Designing a nanobody against ribosomal protein bL21

The target is bL21, a protein of the large ribosomal subunit, from an unclassified Candidatus Omnitrophota bacterium. The site is a surface of strands and adjoining loops.

Target sequence: MSGYAIVEAGGRQWRVEPGTQLRVNRLDAAVGSRHVIDRVLLAGDGTTVQVGQPYLPGAKVLCEVLEQTKGPKVITYKFRRRENYRKTVGHRQQLTKLLVKDIQI

Starting nanobody (VHH) sequence: QVQLVESGGGLVQPGGSLRLSCAASRSVSDIFFMGWYRQAPGKERESVASHVKGYGEKYADSVKGRFTISRDNAKNTVYLQMNSLKPEDTAVYYCTTLLSDSPLMSWGQGTQVTVSS

A model of the two together, with the target as the first chain:
């Protein structure tokens, strides 16, 4: 069943449809596994729309975990007077990429 | 990215009226979804009123006949007219929009409405 929804994932509200890819804060889930988003604020199928209060009971968005990845690398240079010292310090936020497979109302 | 600023909240007696305003930081010509949500202390946020492009307005049962969502495109402002207010309407009210070409909803920071005698 194709259509669209507005879902809550990772503290944000996203417009999704089958094929949408989301990047959320890391989920403890294996790549290739299924992940279900059940906090659906709104769903539509092109002819009707339902709005939740705040969530639609029973509505689900089925996802596949595509990647456990990291956000953009943040680099900090350290440079000290009288020391010819350079240090690159990088870190990245851990993210999970989800592929929306289906929207069930 | 659009910034939303709510105003018009305050303290009002039961039976009174308030009009909430939600000003957008720039022109918002193609809105897919606009709405008002509210959250009372210790409760989940709930939908109060919404407008979905092509499908019209929807209201929570608890506010039907008392609240009206509207917009003024010239002012880039969304409104919530609240009549016949009750103590159970006490909450922080949040404005939200989703533009047709955006994947993310935008939210205001909220305005407090307190209905008390």
């Amino acid at each position: 069943m194709s259509g669209y929804a507005i879902v809550e994932a990772g503290g944000r509200q996203w417009r999704v449809e089958p094929g949408t890819q989301l990047r959320v804060n890391r989920l403890d889930a294996a790549v290739g596994s299924r992940h279900v988003i059940d906090r659906v604020l709104l769903a539509g199928d092109g002819t009707t729309v339902q709005v939740g209060q705040p969530y639609l009971p029973g509505a689900k968005v089925l996802c596949e975990v595509l990647e456990q990845t990291k956000g953009p690398k943040v680099i900090t240079y350290k440079f000290r007077r009288r020391e010819n010292y350079r240090k690159t310090v990088g870190h990245r936020q851990q993210l999970t990429k989800l592929l929306v497979k289906d929207i069930q109302i | 990215q659009v910034q939303l600023v709510e105003s018009g909240g305050g303290l009002v007696q039961p039976g009174g009226s308030l009009r909430l305003s939600c000003a957008a930081s720039r022109s918002v010509s193609d809105i897919f979804f606009m709405g008002w949500y509210r959250q009372a202390p210790g409760k989940e946020r709930e939908s109060v009123a919404s407008h979905v492009k092509g499908y019209g307005e929807k209201y929570a049962d608890s506010v039907k006949g008392r609240f009206t969502i509207s917009r003024d495109n010239a002012k880039n402002t969304v409104y919530l007219q609240m009549n016949s207010l009750k103590p159970e309407d006490t909450a922080v009210y949040y404005c939200t929009t989703l533009l047709s070409d955006s994947p993310l909803m935008s939210w205001g920071q909220g305005t407090q409405v307190t209905v008390s005698s």

The site includes target residues Y4, I6, R12 to R15, L22, L42, V49 and V51 on strands, and D45 to T48 and Q53 in loops. Numbering runs sequentially along each chain and follows no antibody scheme. All structures and binding changes here are computational predictions, not observations. Each step substitutes binder residues in the current lead, the best design so far.

Step 1. Binder F32, in CDR1, rests against target Y4, while P103, in CDR3, shares a backbone hydrogen bond with target R15. What do F32Y and P103T do together?

Result: The variant ranks far lower and is dropped. It cannot be placed reliably on the target, so no contacts show whether the added hydroxyl at 32 or the replacement of proline is responsible.

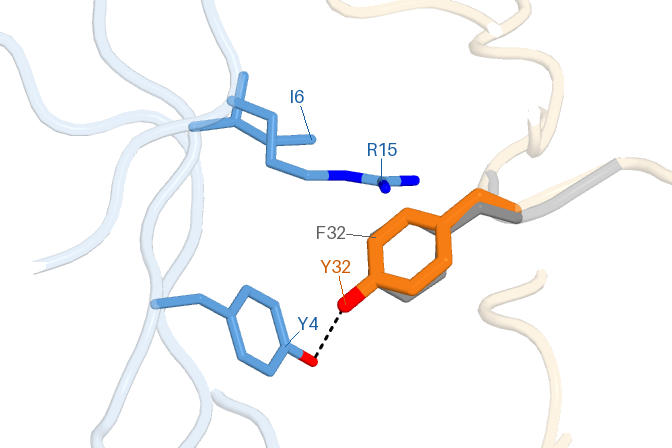
F32Y near target Y4, I6 and R15, with the old side chain gray, the new one orange and target residues blue. The close-ups each come from a single predicted structure, whose polar contacts are dashed; the description keeps to bonds found in a majority of the models.

Step 2. In CDR3, S102 grazes target R15, and L104 lies against target R12 and W14. How does the design fare with S102L and L104G?

Result: The modelled interface deteriorates sharply, leaving no dependable pose, and the starting design stays. Glycine removes the side chain at 104 and may loosen the loop, though S102L could contribute.

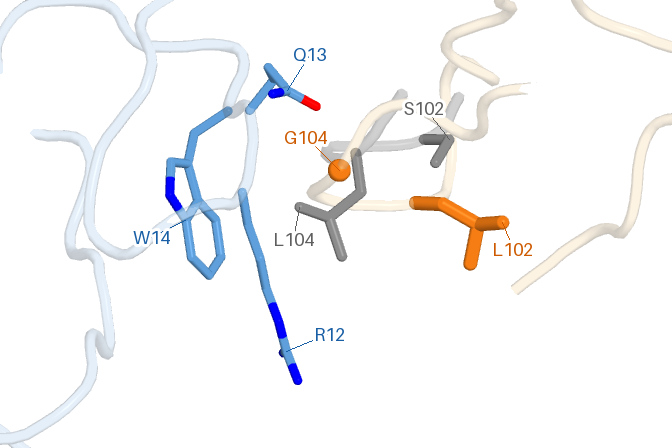
L104G and S102L with target R12, Q13 and W14.

Step 3. Binder F32 contacts target Y4, P103 pairs with the backbone of target R15, and L104 meets target R12 and W14. What follows from F32W, P103F and L104E?

Result: This design ranks higher and becomes the current lead. W32 reaches target I6 and R15 as well as Y4, F103 keeps the backbone bond, and E104 forms a salt bridge with target R12 while still touching W14. The broader ring and the complementary charge may both help, but this step cannot separate them.

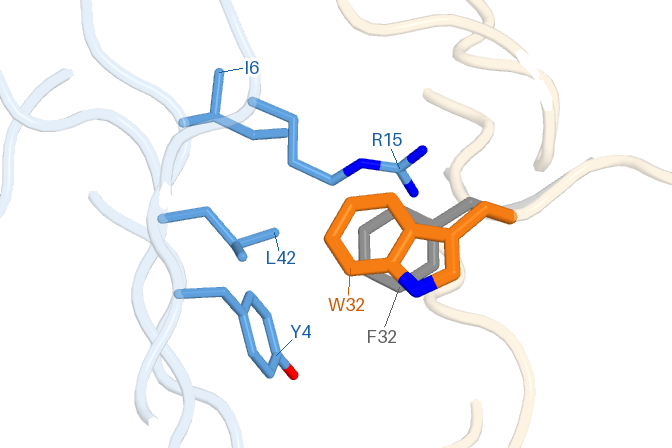
F32W among target Y4, I6, R15 and L42.

Step 4. Binder S50, in CDR2, only brushes target V51, whereas L98, in CDR3, sits against target I6 and R15. What is the effect of S50P and L98F?

Result: The pair ranks far lower, with no trustworthy placement, and is discarded. A rigid ring may fit poorly where leucine sat, or proline may strain the binder's backbone.

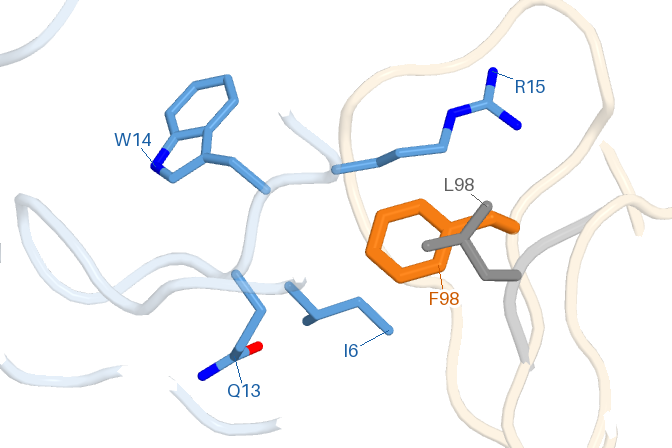
L98F beside target I6, Q13, W14 and R15.

Step 5. Binder L99 has marginal contact with target R15, and E104 pairs with target R12 and touches W14. What happens with L99V and E104G?

Result: The modelled interface deteriorates greatly, and the lead is unchanged. The pose is too uncertain to read, but both variants with glycine at 104 fare badly, suggesting that a side chain is needed there.

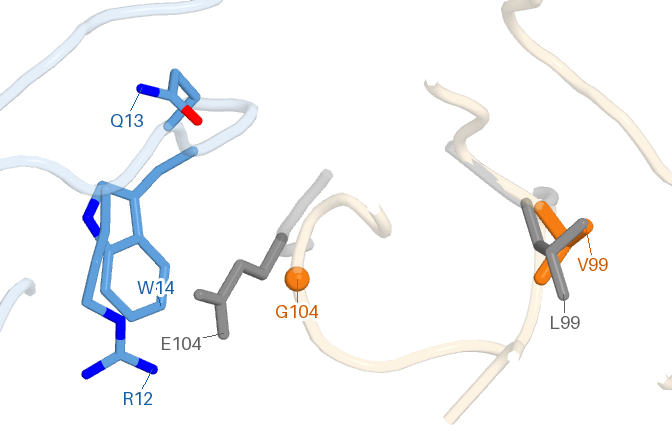
E104G and L99V, overlaid on the earlier design's pose, with target R12, Q13 and W14.

Step 6. Binder Y55, in CDR2, lies along target G46 to V49 and hydrogen-bonds to the G46 backbone. Binder L98 contacts target I6 and R15, which L99 only skims. How do Y55D, L98Y and L99Y compare with the lead?

Result: They rank far lower and are set aside, with no credible complex to inspect. Losing the ring at 55 and crowding CDR3 with tyrosines are both possible causes.

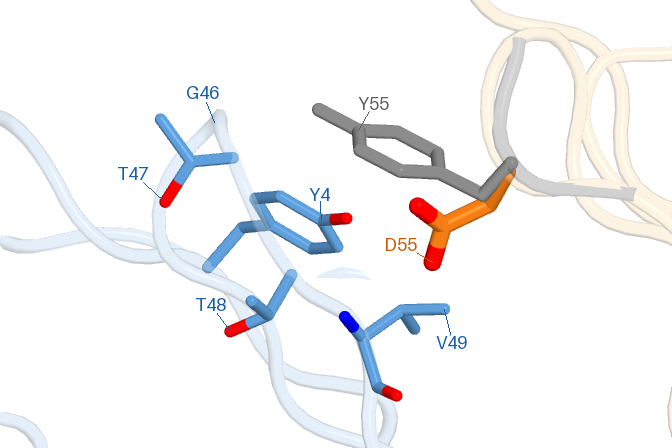
Y55D, overlaid on the earlier design's pose, with target Y4 and G46 to V49.

Step 7. Binder F103 engages target R15 through a hydrogen bond between their backbones. What does F103Q alone do?

Result: The modelled interface improves, and Q103 is carried forward. It retains the backbone bond and adds contact with target W14 and L22, while binder V52 now meets target V49. The flexible glutamine probably settles against these strands more readily than a phenyl ring.

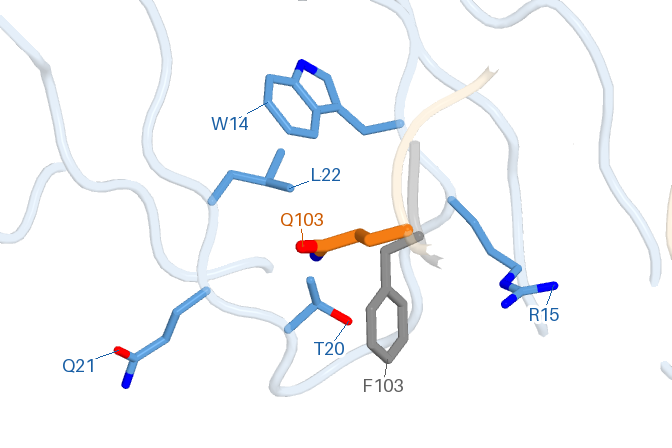
F103Q with target W14, R15, T20, Q21 and L22.

Step 8. Binder F33, in CDR1, covers target I6 and L42, S50 grazes target V51, and Y55 bonds to the backbone of target G46. Where do F33Y, S50Y and Y55F leave the design?

Result: It ranks lower, so none is kept. Y33 retains its neighbours and Y50 leans on target V51, but binder K58 loses its contact with V51. F55 still lines the target loop, without a hydroxyl to bond to G46. That missing bond may explain part of the decline.

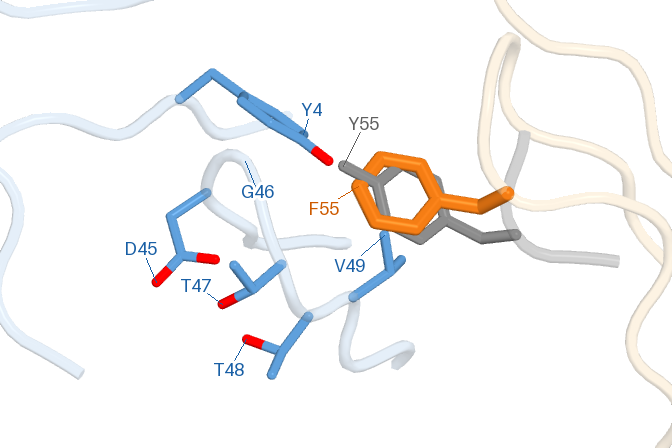
Y55F beside target Y4 and D45 to V49.

Step 9. In CDR3, D101 scarcely reaches target R15, while E104 lies against target R12 and W14, forming a salt bridge with the arginine. What comes of D101P and E104L?

Result: The variant ranks far lower, lacks a reliable pose and is dropped. Leucine at 104 was tolerated in the starting design, so suspicion falls on proline distorting CDR3, although it is not tested alone.

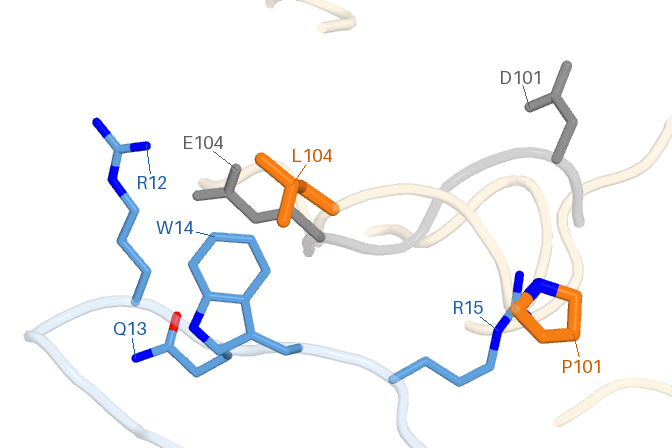
E104L and D101P, overlaid on the earlier design's pose, with target R12 to R15.

Step 10. Binder L98 nestles against target I6 and R15, and L99 brushes that same arginine. How does the interface respond to L98Y and L99E?

Result: The modelled interface deteriorates, and both leucines stay. Y98 keeps the old contacts and hydrogen-bonds to the backbone of target Q13, while E99 has no steady partner. The pose shifts: new contacts form with target Y4, V51 and Q53, but binder F33 leaves target I6, V52 leaves target V49, and Y55 loses its bond to target G46. The larger ring may gain locally by displacing the rest of the binder.

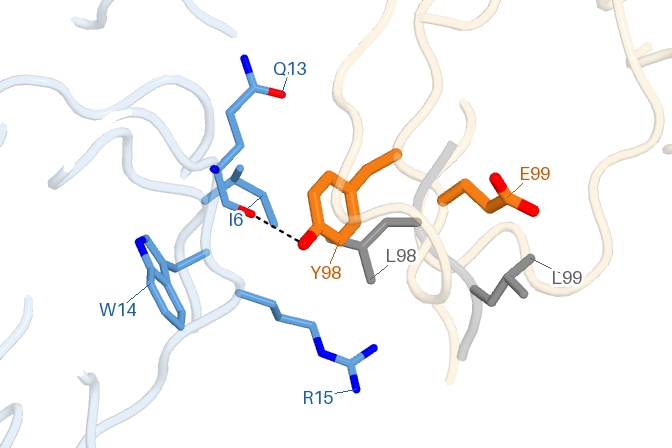
L98Y and L99E with target I6, Q13, W14 and R15.

Step 11. Binder W32 spans target Y4, I6 and R15. What happens when W32F restores the original residue?

Result: The design ranks lower, so tryptophan remains. F32 touches target Y4 and R15 but misses I6. This lone substitution shows that tryptophan itself helps in the model, probably because its larger ring reaches that hydrophobic side chain.

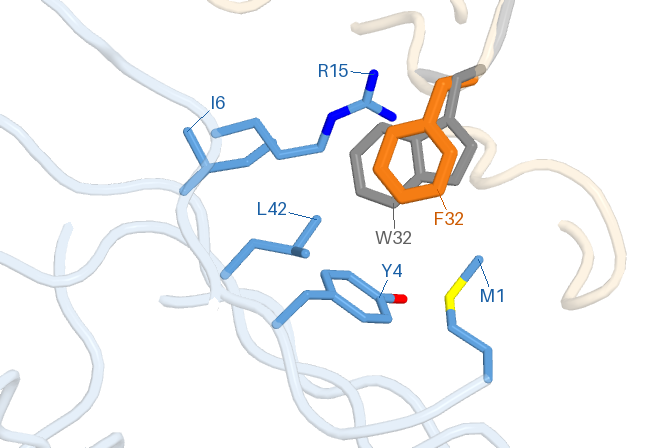
W32F among target M1, Y4, I6, R15 and L42.

Step 12. Binder S50 lightly contacts target V51, and the backbone of S100, in CDR3, hydrogen-bonds to target R15. What do S50P and S100V bring?

Result: This pair ranks lower and is not retained. P50 rests on target V51 and V100 preserves the bond, so the contacts do not explain the decline.

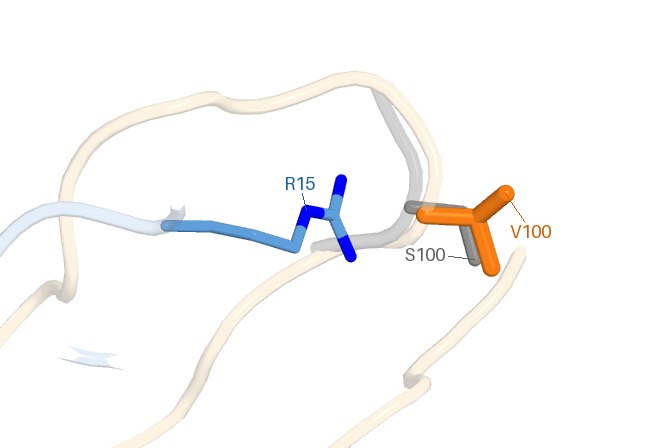
S100V beside target R15.

Step 13. In the current lead, the backbone of binder S102 hydrogen-bonds to target R15. How does S102W fare?

Result: The ranking is essentially unchanged, and serine stays. W102 makes the same bond, which suggests that the backbone matters more here than the side chain.

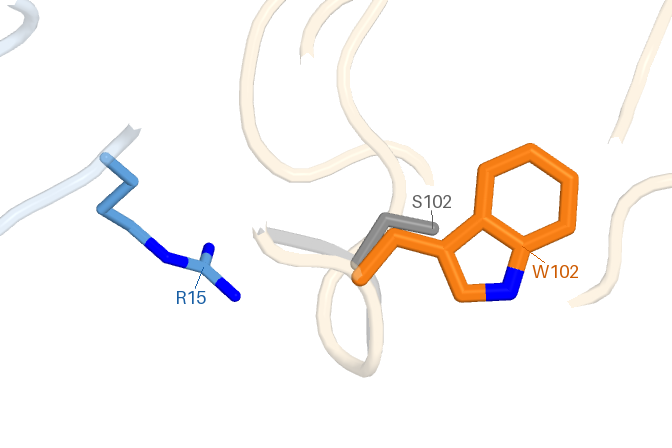
S102W beside target R15.

Step 14. Binder L98 touches target I6 and R15, while L99 grazes that arginine and S102 bonds to it. What is the outcome of L98R, L99F and S102N?

Result: The modelled interface deteriorates severely, with no convincing pose, and the lead stands. Arginine at 98 would put a positive charge beside the target's hydrophobic I6 and positive R15, a plausible cause that this combination cannot confirm.

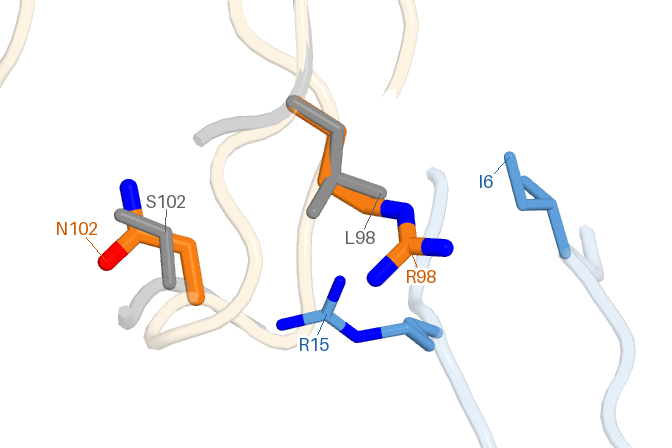
L98R and S102N, overlaid on the earlier design's pose, with target I6 and R15.

Step 15. Binder S102 bonds to target R15, and E104 contacts target W14 and forms its salt bridge with R12. What do S102T and E104R do?

Result: The variant ranks about level with the lead, which is kept. T102 preserves the backbone bond, and R104 still lies against target R12 and W14 despite the like charge. Binder S47 and L99 gain backbone hydrogen bonds to target Q53 and R15, respectively, and V52 meets target L42. These gains may offset the repulsion, or a long side chain at 104 may matter more than its charge.

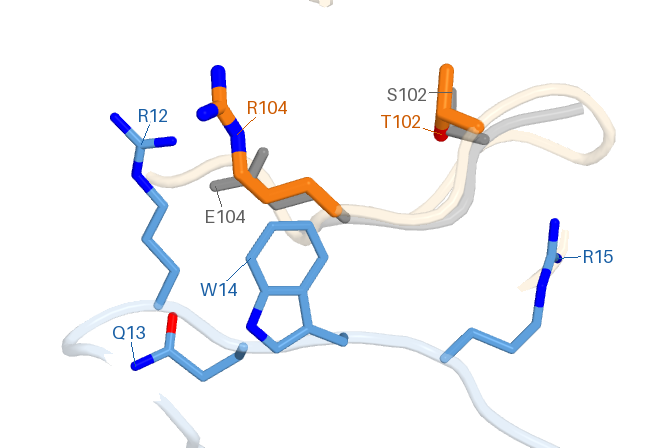
E104R and S102T with target R12 to R15.

Step 16. In CDR2, Y55 runs along target G46 to V49 and bonds to the G46 backbone, while K58 touches target V51. What follows from Y55N and K58H?

Result: The design ranks higher and becomes the current lead. N55 keeps the G46 bond and contact with target G46 and V49, and adds a hydrogen bond to target Y4. H58 stays against target V51, while binder V52 leaves target V49. The compact amide's extra bond may outweigh the lost contact with target T47 and T48, though H58 could share the credit.

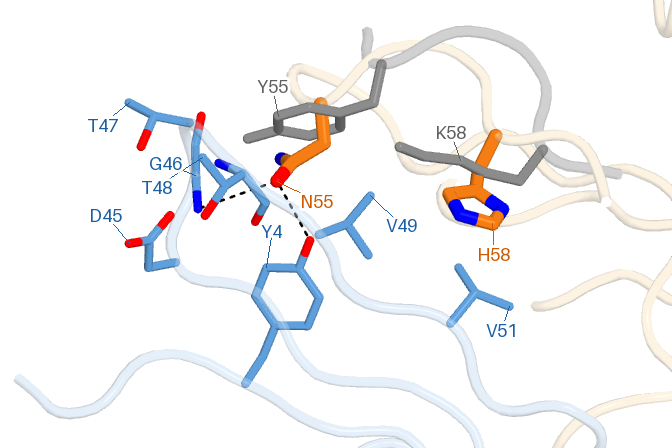
Y55N and K58H with target Y4, D45 to V49 and V51.

This lead is the best design overall. It carries F32W, Y55N, K58H, P103Q and L104E, ranks far higher than the start and has a confidently predicted interface.

Final sequence: QVQLVESGGGLVQPGGSLRLSCAASRSVSDIWFMGWYRQAPGKERESVASHVKGNGEHYADSVKGRFTISRDNAKNTVYLQMNSLKPEDTAVYYCTTLLSDSQEMSWGQGTQVTVSS

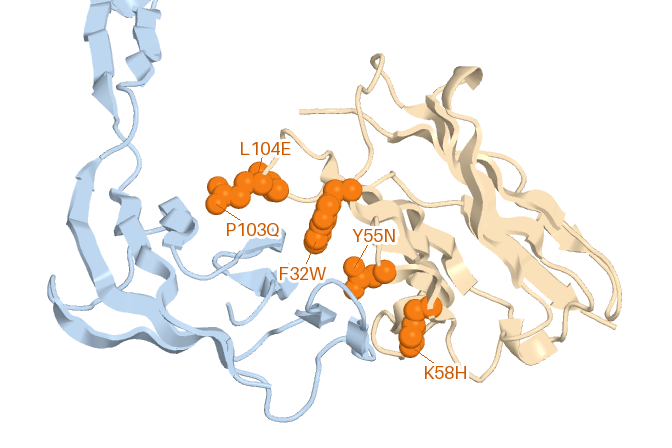
The whole final complex, with the target pale blue, the binder pale orange and side chains that differ from the start as orange spheres.

The predictions favor a binder that covers the target's Y4, I6 and L42 patch with hydrophobic side chains: tryptophan at 32, phenylalanine at 33 and leucine at 98, with the clearest evidence for tryptophan. CDR3 follows a target strand, pairing the backbones of Q103 and M105 with target R15 and Q13, while framework W107 also bonds to Q13. Glutamine is preferred to phenylalanine at 103, and a long side chain suits 104, where a salt bridge appears optional. In CDR2, the favored pairing is asparagine at 55, bonding to target Y4 and G46, with histidine at 58 against target V51. Position 102 tolerates both threonine and tryptophan.

The predictions disfavor glycine at 104, aromatic residues or arginine at 98, and proline at 50 or 101, although each of these was tried only alongside other substitutions.